# An antibody Fv against a DUF2797 protein from Ammoniphilus

The target, a DUF2797 domain-containing protein from Ammoniphilus: MGALSQEQLMERCVAGERIVRCPNCQRVNVGQVAPKYFYCSDCFIEMKLGKTIEFFELDENGELACLNDIFYS

The starting Fv, numbered sequentially along each chain: VH: EVQLLESGGGLVQPGGSLRLSCAASGFTFSKYAMSWVRQAPGKGLELVSDIRIKAFNYATYYSDSVKDRFTISRDDSKNTLYLQMNSLRAEDTAVYYCTVRRNDRLEYWGQGTLVTVSS VL: DIQLTQSPSSLSASVGDRVTITCRASQSNIDIFYLNLHWYQQKPGKAPKLLIYRAFRLQSGVPSRFSGSGSGTDFTLTISSLQPEDFATYYCQHYWGSQYTFGGGTKVEIK

The two are predicted to dock like this:
């Protein structure tokens, strides 16, 4: 069984209007927390589903800090 | 300023019990998961236990080395984290650190309390 | 189920040296991206402090001579110009699936 490309790994994370698999860990412990917003309980990463996926974590003030530069390098 | 003050360490015989406390201040305690991490003399760091916040039903985790002997708990009204340690063994001898977990990492650490299990 | 192997276990260096410390995850199924790797500094008799998080980002108050890099299973902490206050033990830490795993540590000593 060959290794999946980064694009293939990302594609299997999305089904329709839902993120069903975490792009970081590839596990399915992902829940919807708001319209278009999903959360990976294993990685502590919030994801906003749009034309692309935007990645966030909570900062020390409880506000979202963007992680896109790490994921889309 | 975040402060974490551990207490309750000391000398205890094998098979004995101790209860550690960690008094927290300088942050909203109820918003953060908390962990105990230990370090045996001259050794590395080892996760002991972790407890989540009320929104996650105070779910707990224990390393295999302490499971069924140690109990983590928290009292959000007192800003205090606890570790009940039963059936203590010599290999439990370590400095025990109280830590604040933000996301997947341990952002703040106390100065530790020494537990020595020896006859 | 992840083991973290740090190398070297110790090193001796002079003030001003560039120091590189590695952390390797031993997970055999590697379709998992490990942005859950963090670095801690511990000075003798003191508690550890968070140094680098998400493999790459500096914790607030950490000098810019510290940097992190890596991906997959191989991660690196670099000190670009070692200072006297940097002689310490450094630990990597990984979080995955409700458990923390620490590396065995790398002690940085004065030469």
């Amino acid at each position: 069984m060959g290794a999946l490309s980064q694009e293939q790994l990302m594609e299997r994370c999305v089904a329709g209007e839902r993120i069903v698999r975490c792009p970081n860990c590839q596990r399915v412990n992902v829940g919807q927390v708001a319209p278009k917003y999903f959360y990976c309980s294993d990685c502590f990463i919030e994801m906003k589903l749009g034309k692309t996926i935007e990645f966030f974590e909570l900062d020390e003030n409880g506000e979202l800090a963007c992680l896109n530069d790490i994921f889309y390098s | 300023e975040v402060q974490l003050l551990e207490s309750g360490g000391g000398l205890v015989q094998p098979g004995g019990s101790l209860r550690l406390s960690c008094a927290a201040s300088g942050f909203t305690f109820s918003k953060y998961a908390m962990s105990w991490v230990r370090q045996a003399p001259g050794k590395g760091l080892e996760l002991v236990s972790d407890i989540r916040i009320k929104a996650f039903n105070y779910a707990t985790y224990y390393s295999d080395s302490v499971k069924d002997r140690f109990t983590i708990s928290r009292d959000d009204s007192k800003n205090t984290l606890y570790l009940q340690m039963n059936s203590l063994r010599a290999e439990d001898t370590a400095v025990y650190y109280c830590t604040v977990r933000r996301n997947d990492r341990l952002e703040y650490w106390g100065q530790g309390t020494l537990v020595t299990v020896s006859s | 189920d992840i083991q973290l192997t740090q190398s070297p276990s110790s090193l001796s260096a002079s003030v001003g040296d560039r120091v590189t410390i590695t952390c390797r995850a031993s997970q055999s199924n590697i379709d998992i991206f490990y942005l859950n790797l963090h670095w801690y500094q511990q000075k003798p008799g003191k508690a550890p402090k968070l140094l680098i998080y998400r493999a790459f980002r500096l914790q607030s108050g950490v000098p810019s001579r510290f940097s992190g890099s890596g991906s997959g299973t191989d991660f690196t902490l670099t000190i670009s110009s070692l200072q006297p206050e940097d002689f310490a033990t450094y630990y990597c830490q990984h979080y995955w699936g409700s458990q923390y795993t620490f590396g065995g540590g790398t002690k940085v000593e004065i030469k």

All structures and binding outcomes here were predicted by computer, not measured.

## The heavy-chain loops and CDR-L2

Heavy-chain Y32E gave a better predicted binder and became the running best. In CDR-H1, Tyr32 had hydrogen-bonded to the backbone of target Glu60, whereas the glutamate made no lasting contact. Heavy-chain Arg102 and Asn103 also lost hydrogen bonds, while light-chain Arg54 settled against target Glu57 and Leu67. These changes did not readily explain the gain.

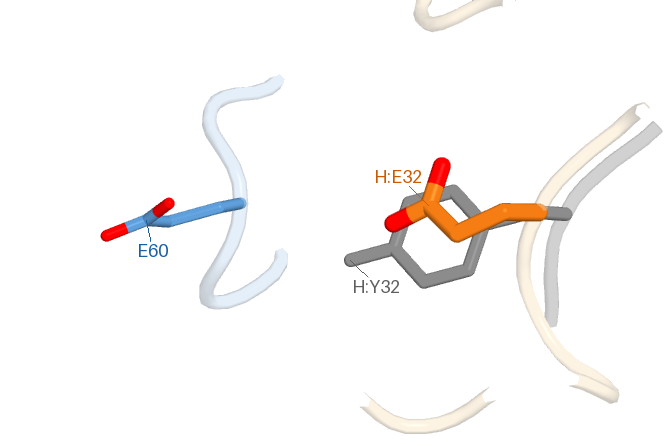
Heavy-chain Y32E near target Glu60, with the old side chain gray, the new one orange and target residues blue. Here and below, any dashes link polar atoms that lie close in one sampled model; a bond that most other predictions lack is treated as absent in the text.

Heavy-chain R52Y/R101K with light-chain Y53G/A55P was far less likely to bind, by the model, which found no reliable pose. None of the original residues had more than grazed the target. Glycine and proline may instead have disturbed the backbone around light-chain Arg54, which held target Cys43, Phe44 and Glu57.

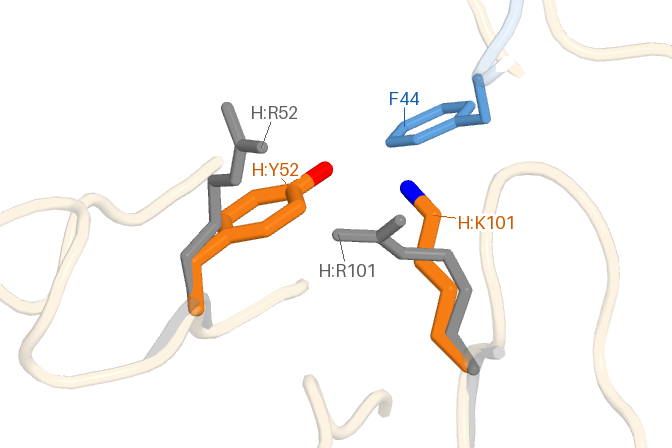
Heavy-chain R52Y/R101K near target Phe44, overlaid on the earlier pose.

Heavy-chain R102Y with light-chain A55Y/F56I/R57N brought a large predicted loss and no trustworthy placement. Arg102 had formed a salt bridge with target Glu60. Arg57 had formed one with target Asp69 and hydrogen-bonded to the Cys66 backbone. Removing positive charges from this acidic surface plausibly contributed.

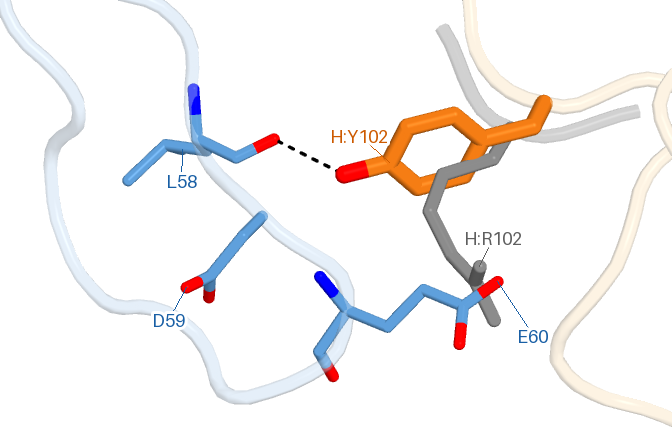
Heavy-chain R102Y with target Leu58, Asp59 and Glu60.

With heavy-chain N103S and light-chain I30V/F33V/R57V, the modelled interaction got much weaker and the pose became uncertain. Valine could not reproduce the polar bonds of Arg57, and serine shortened a residue that had reached target Phe44 and the Leu58 backbone. Either could have mattered.

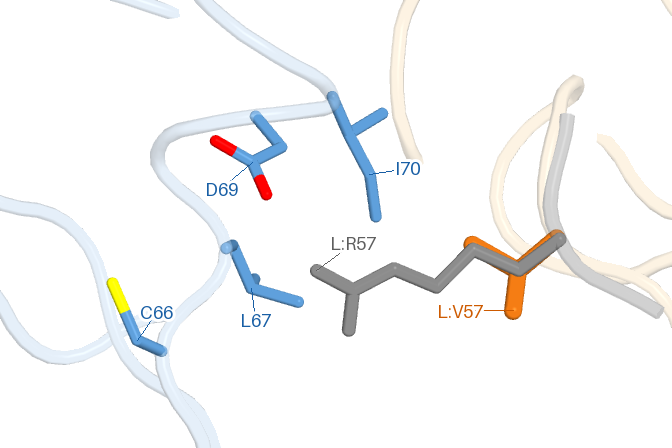
Light-chain R57V with target Cys66, Leu67, Asp69 and Ile70.

## CDR-L1 and CDR-H3 around target Asn24 and Phe44

Heavy-chain D104S/E107S with light-chain D31Y/F33P was a much poorer predicted binder. Ser104 still lay against target Phe44, and Tyr31 reached target Asn24. However, Pro33 made no stable contact, and light-chain Asn36 lost its hydrogen bond to Asn24. Proline may have constrained CDR-L1 unfavorably.

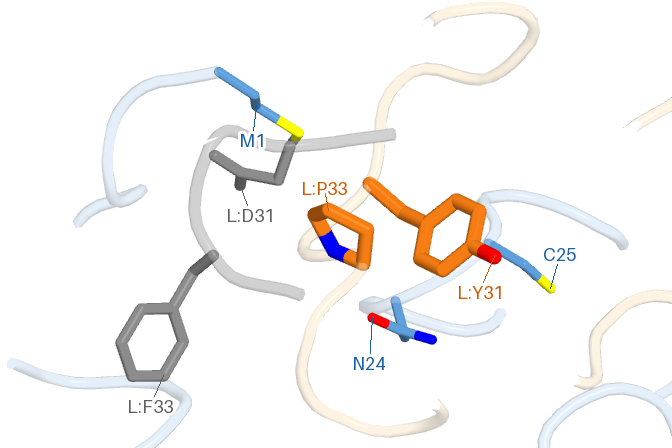
Light-chain D31Y/F33P near target Met1, Asn24 and Cys25, with the old binder overlaid on the new pose.

Heavy-chain D104S with light-chain F33A/F56S/Y100W produced a predicted gain, and all four replacements entered the running best. Where Phe33 had only brushed target Asn24, alanine nestled against Asn24 and Cys25, and the light-chain Tyr34 backbone gained a hydrogen bond to Asn24. The small side chain probably let the loop approach more closely, although its effect was not isolated. Ser104 kept its contact with target Phe44, Ser56 largely let go of target Ile70, and Trp100 stayed out of contact.

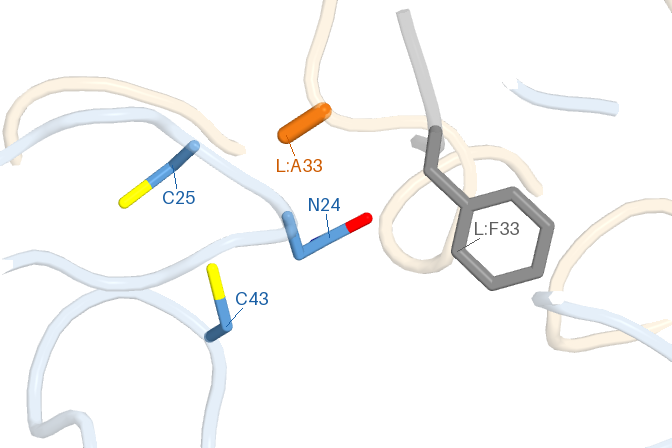
Light-chain F33A with target Asn24, Cys25 and Cys43, the old binder overlaid on the new pose.

Heavy-chain N103V alone was predicted to be strongly deleterious. Valine touched both target Phe44 and Glu57, but could not make the asparagine's hydrogen bond to Glu57. A nonpolar, branched group seemed a poor substitute for an amide beside that carboxylate.

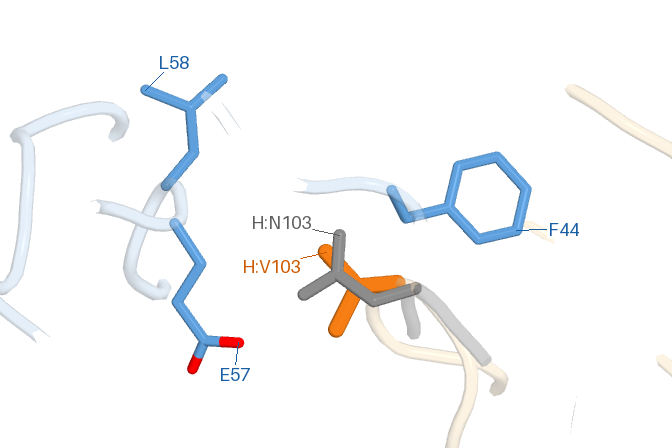
Heavy-chain N103V with target Phe44, Glu57 and Leu58.

Heavy-chain R101Q with light-chain I32F/Y34A/L35V made the modelled interaction far weaker. Phe32 found new hydrophobic contacts with target Ala3, Leu9, Pro23 and Phe71. Yet Ala34 and Val35 lost the backbone hydrogen bonds to target Asn24, and Val35 no longer reached target Ile45. The added packing apparently could not compensate.

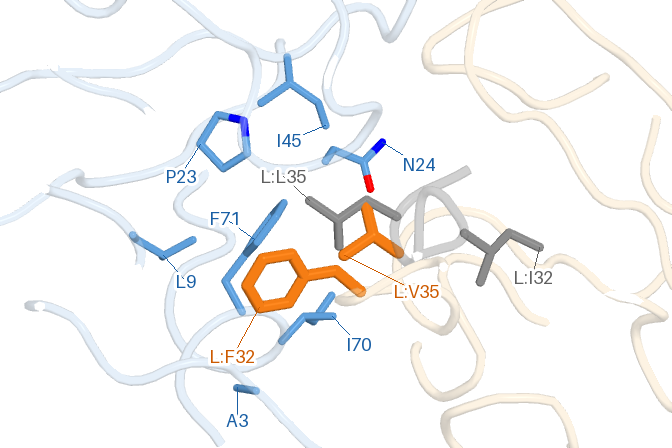
Light-chain I32F/L35V among target Leu9, Pro23, Asn24, Ile45, Ile70 and Phe71.

The single light-chain replacement A33L caused a large predicted loss. Leucine gave up the alanine's contacts with target Asn24 and Cys25, and light-chain Tyr34, Leu35 and Asn36 all lost their hydrogen bonds to Asn24. This suggested that extra bulk kept the loop from seating closely.

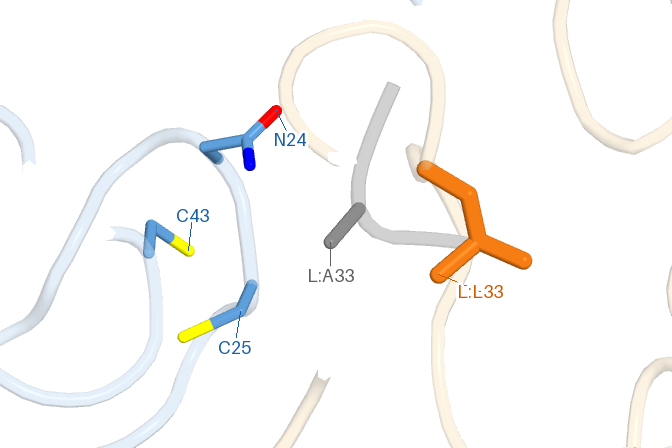
Light-chain A33L with target Asn24, Cys25 and Cys43.

Light-chain A33I/Y34I/L35W/R57T was much less likely to bind, by the model, and could not be placed with confidence. It enlarged both Ala33 and Leu35, which had fitted among target Ile45, Ile70 and Phe71. It also removed the salt bridge from Arg57 to target Asp69, so several causes were possible.

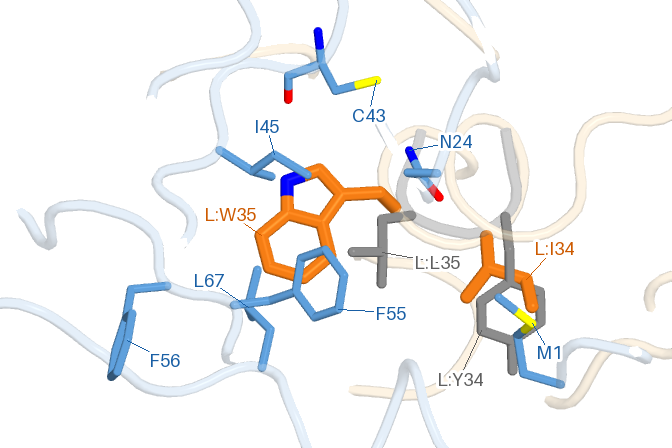
Light-chain Y34I/L35W near target Met1, Asn24, Ile45 and Leu67, overlaid on the earlier pose.

Light-chain I32F/A33F/Y34S/L35F gave a far poorer predicted binder with no dependable pose. Aromatic rings may have crowded the stretch that had gripped target Asn24. Phenylalanine had been tolerated at position 33 in the starting design, so that ring alone was an unlikely explanation for losing the pose.

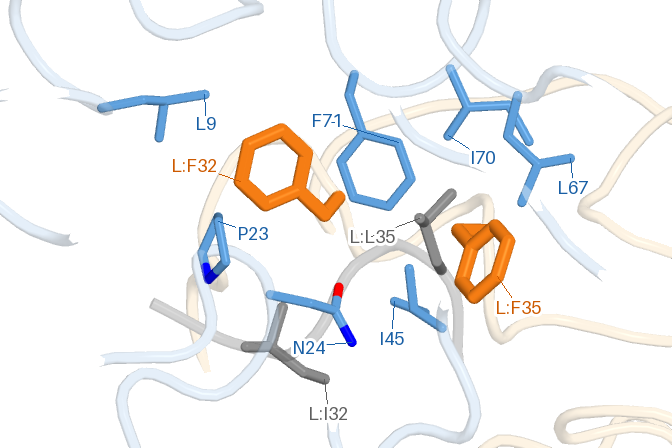
Light-chain I32F/L35F near target Leu9, Pro23, Asn24, Ile70 and Phe71.

For light-chain N36Y, the predicted loss was large and no convincing complex emerged. Asn36 had hydrogen-bonded to target Asn24 while resting against Cys43. Tyrosine was probably too big to put its polar group in the same place.

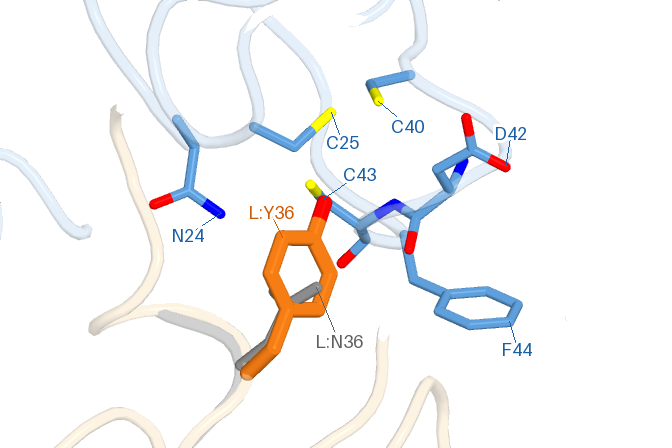
Light-chain N36Y near target Asn24, Asp42, Cys43 and Phe44, overlaid on the earlier pose.

## The light-chain rim and the CDR-H3 contact with target Glu57

Heavy-chain R101E with light-chain I30D/D31N/A55I was predicted to be beneficial and became the running best. Asn31 now met target Gln26 and Ile55 met target Ile70, both from positions that had lacked steady contacts. Light-chain Tyr34 gained a hydrogen bond to the target Met1 backbone, and heavy-chain Asn103 moved its hydrogen bond from target Glu57 to the Leu58 backbone. Glu101 and Asp30 did not engage the target. The broader rim plausibly helped, but no single replacement could be credited.

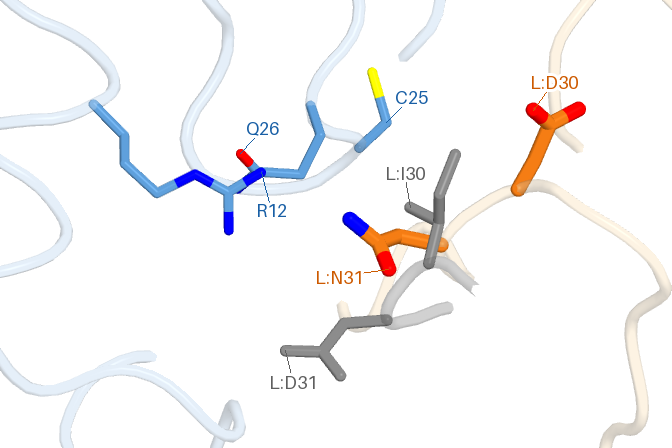
Light-chain I30D/D31N near target Arg12, Cys25 and Gln26.

Heavy-chain R52K/N103I/R105E with light-chain Y34S left the modelled interaction much weaker and the pose unresolved. Arg105 had paired with target Glu57, which a glutamate would be expected to repel. Isoleucine also removed the Asn103 amide, and serine removed the ring that had rested on target Met1.

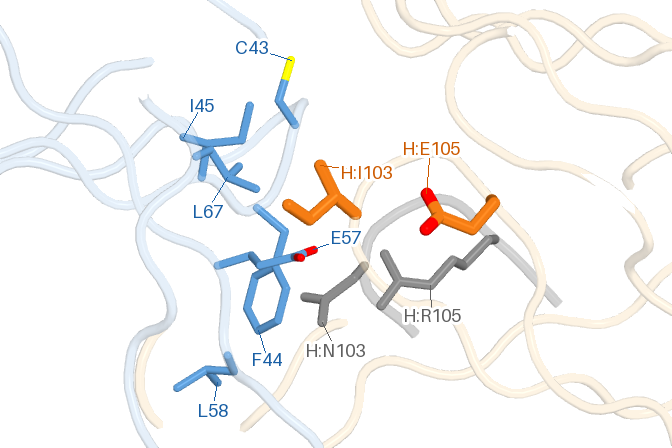
Heavy-chain N103I/R105E with target Phe44, Glu57 and Leu58.

A much poorer predicted binder, again without a reliable pose, came from heavy-chain N103M/E107H with light-chain L35W/I55M. Met103 lacked the amide that had bonded to the target Leu58 backbone, and Trp35 may have overfilled the leucine's hydrophobic site. Glu107 had made no regular contact, while Ile55 had lain against target Ile70.

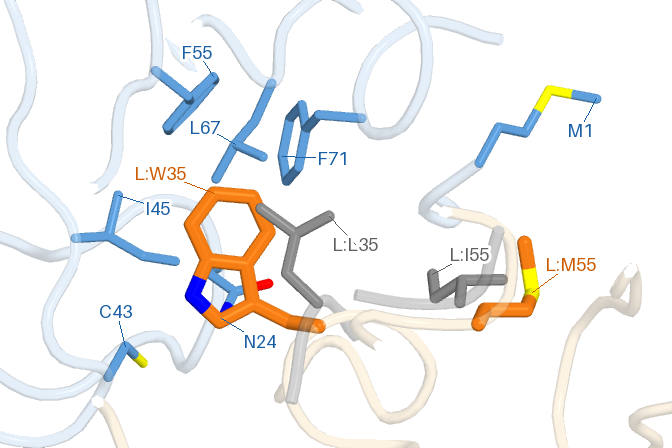
Light-chain L35W/I55M near target Asn24, Ile45, Leu67 and Phe71, overlaid on the earlier pose.

## CDR-L1 between target Asn24 and Cys43

Light-chain N36W was predicted to be highly deleterious, and its placement was uncertain. Like tyrosine, tryptophan put a large ring where a compact amide had fitted between target Asn24 and Cys43, again suggesting too little room.

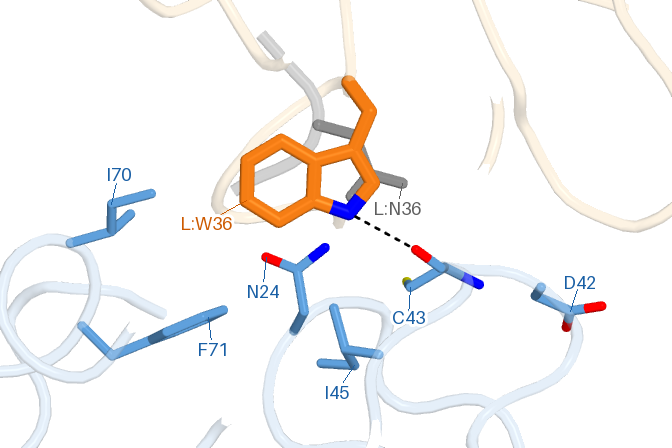
Light-chain N36W with target Asn24, Asp42, Cys43 and Ile45.

Heavy-chain E107M/Y108F with light-chain Y34L/N36D was far less likely to bind, by the model. Asp36 kept a hydrogen bond to target Asn24 but lost Cys43, and Leu34 traded target Met1 for Phe71. The pose shifted, and light-chain Arg54 lost its bond to the target Phe44 backbone. Neither heavy-chain replacement touched the target steadily. A negative charge near target Asp42 may have been unfavorable.

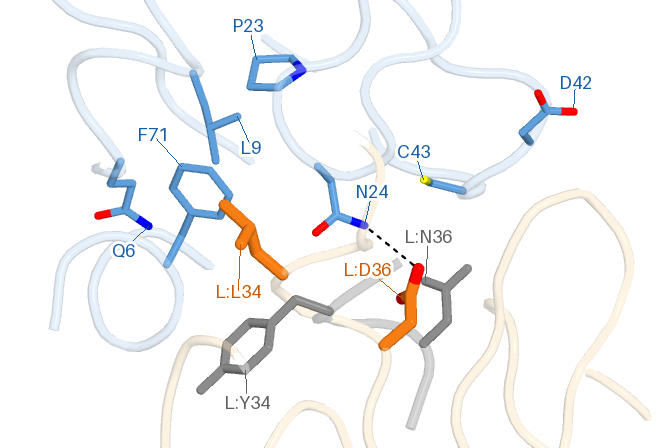
Light-chain Y34L/N36D with target Asn24, Asp42, Cys43 and Phe71.

Heavy-chain N103T/S104I with light-chain L35I/N36L led to a large predicted loss and no credible pose. Leu36 could not supply the side-chain hydrogen bond to target Asn24, and Thr103 may have fallen short of target Leu58. Isoleucines also altered the shapes facing target Phe44 and Ile45, so the cause remained unassigned.

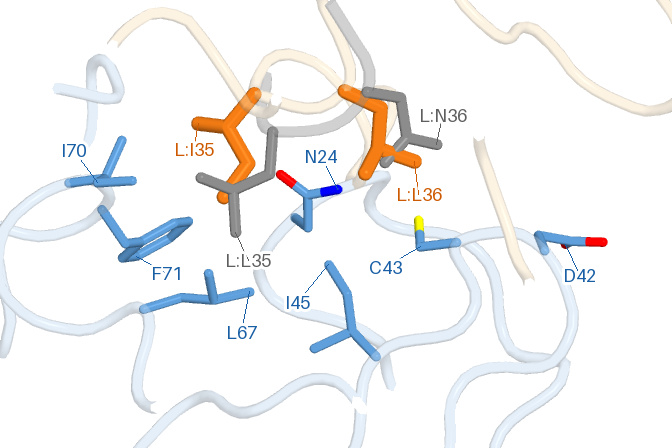
Light-chain L35I/N36L near target Asn24, Cys43, Ile45 and Ile70, overlaid on the earlier pose.

## What the target favors

The best design carried heavy-chain Y32E/R101E/D104S and light-chain I30D/D31N/F33A/A55I/F56S/Y100W. It was a far better predicted binder than the start, with a confidently modelled interface.

Its sequence: VH: EVQLLESGGGLVQPGGSLRLSCAASGFTFSKEAMSWVRQAPGKGLELVSDIRIKAFNYATYYSDSVKDRFTISRDDSKNTLYLQMNSLRAEDTAVYYCTVERNSRLEYWGQGTLVTVSS VL: DIQLTQSPSSLSASVGDRVTITCRASQSNDNIAYLNLHWYQQKPGKAPKLLIYRISRLQSGVPSRFSGSGSGTDFTLTISSLQPEDFATYYCQHYWGSQWTFGGGTKVEIK

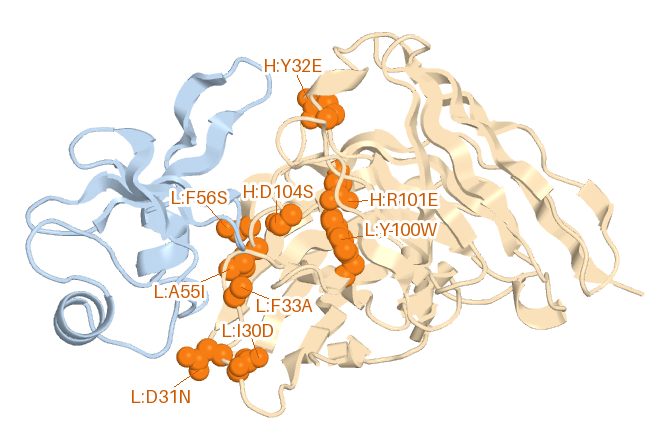
The whole final complex, with the target pale blue, the binder pale orange and side chains that differ from the start as orange spheres.

The predictions favored a CDR-L1 seated closely against target Asn24, with a small alanine at light-chain 33, backbone hydrogen bonds from Tyr34 and Leu35, and a compact, neutral amide at 36. Leu35 fitted the hydrophobic patch of target Ile45, Ile70 and Phe71, with light-chain Ile55 alongside. Heavy-chain 103 favored asparagine, able to bond to target Glu57 or the Leu58 backbone.

The best design also kept positive charges facing the target's acids: light-chain Arg54 and heavy-chain Arg105 at Glu57, and light-chain Arg57 at Asp69. Support for these arginines and for Leu35 was less direct, coming from contacts and combined replacements.

The predictions argued most clearly against leucine at light-chain 33, large rings at light-chain 36 and valine at heavy-chain 103. More tentatively, they disfavored reshaping Leu35, removing those arginines, or adding hydrophobic bulk at the expense of the hydrogen bonds to target Asn24.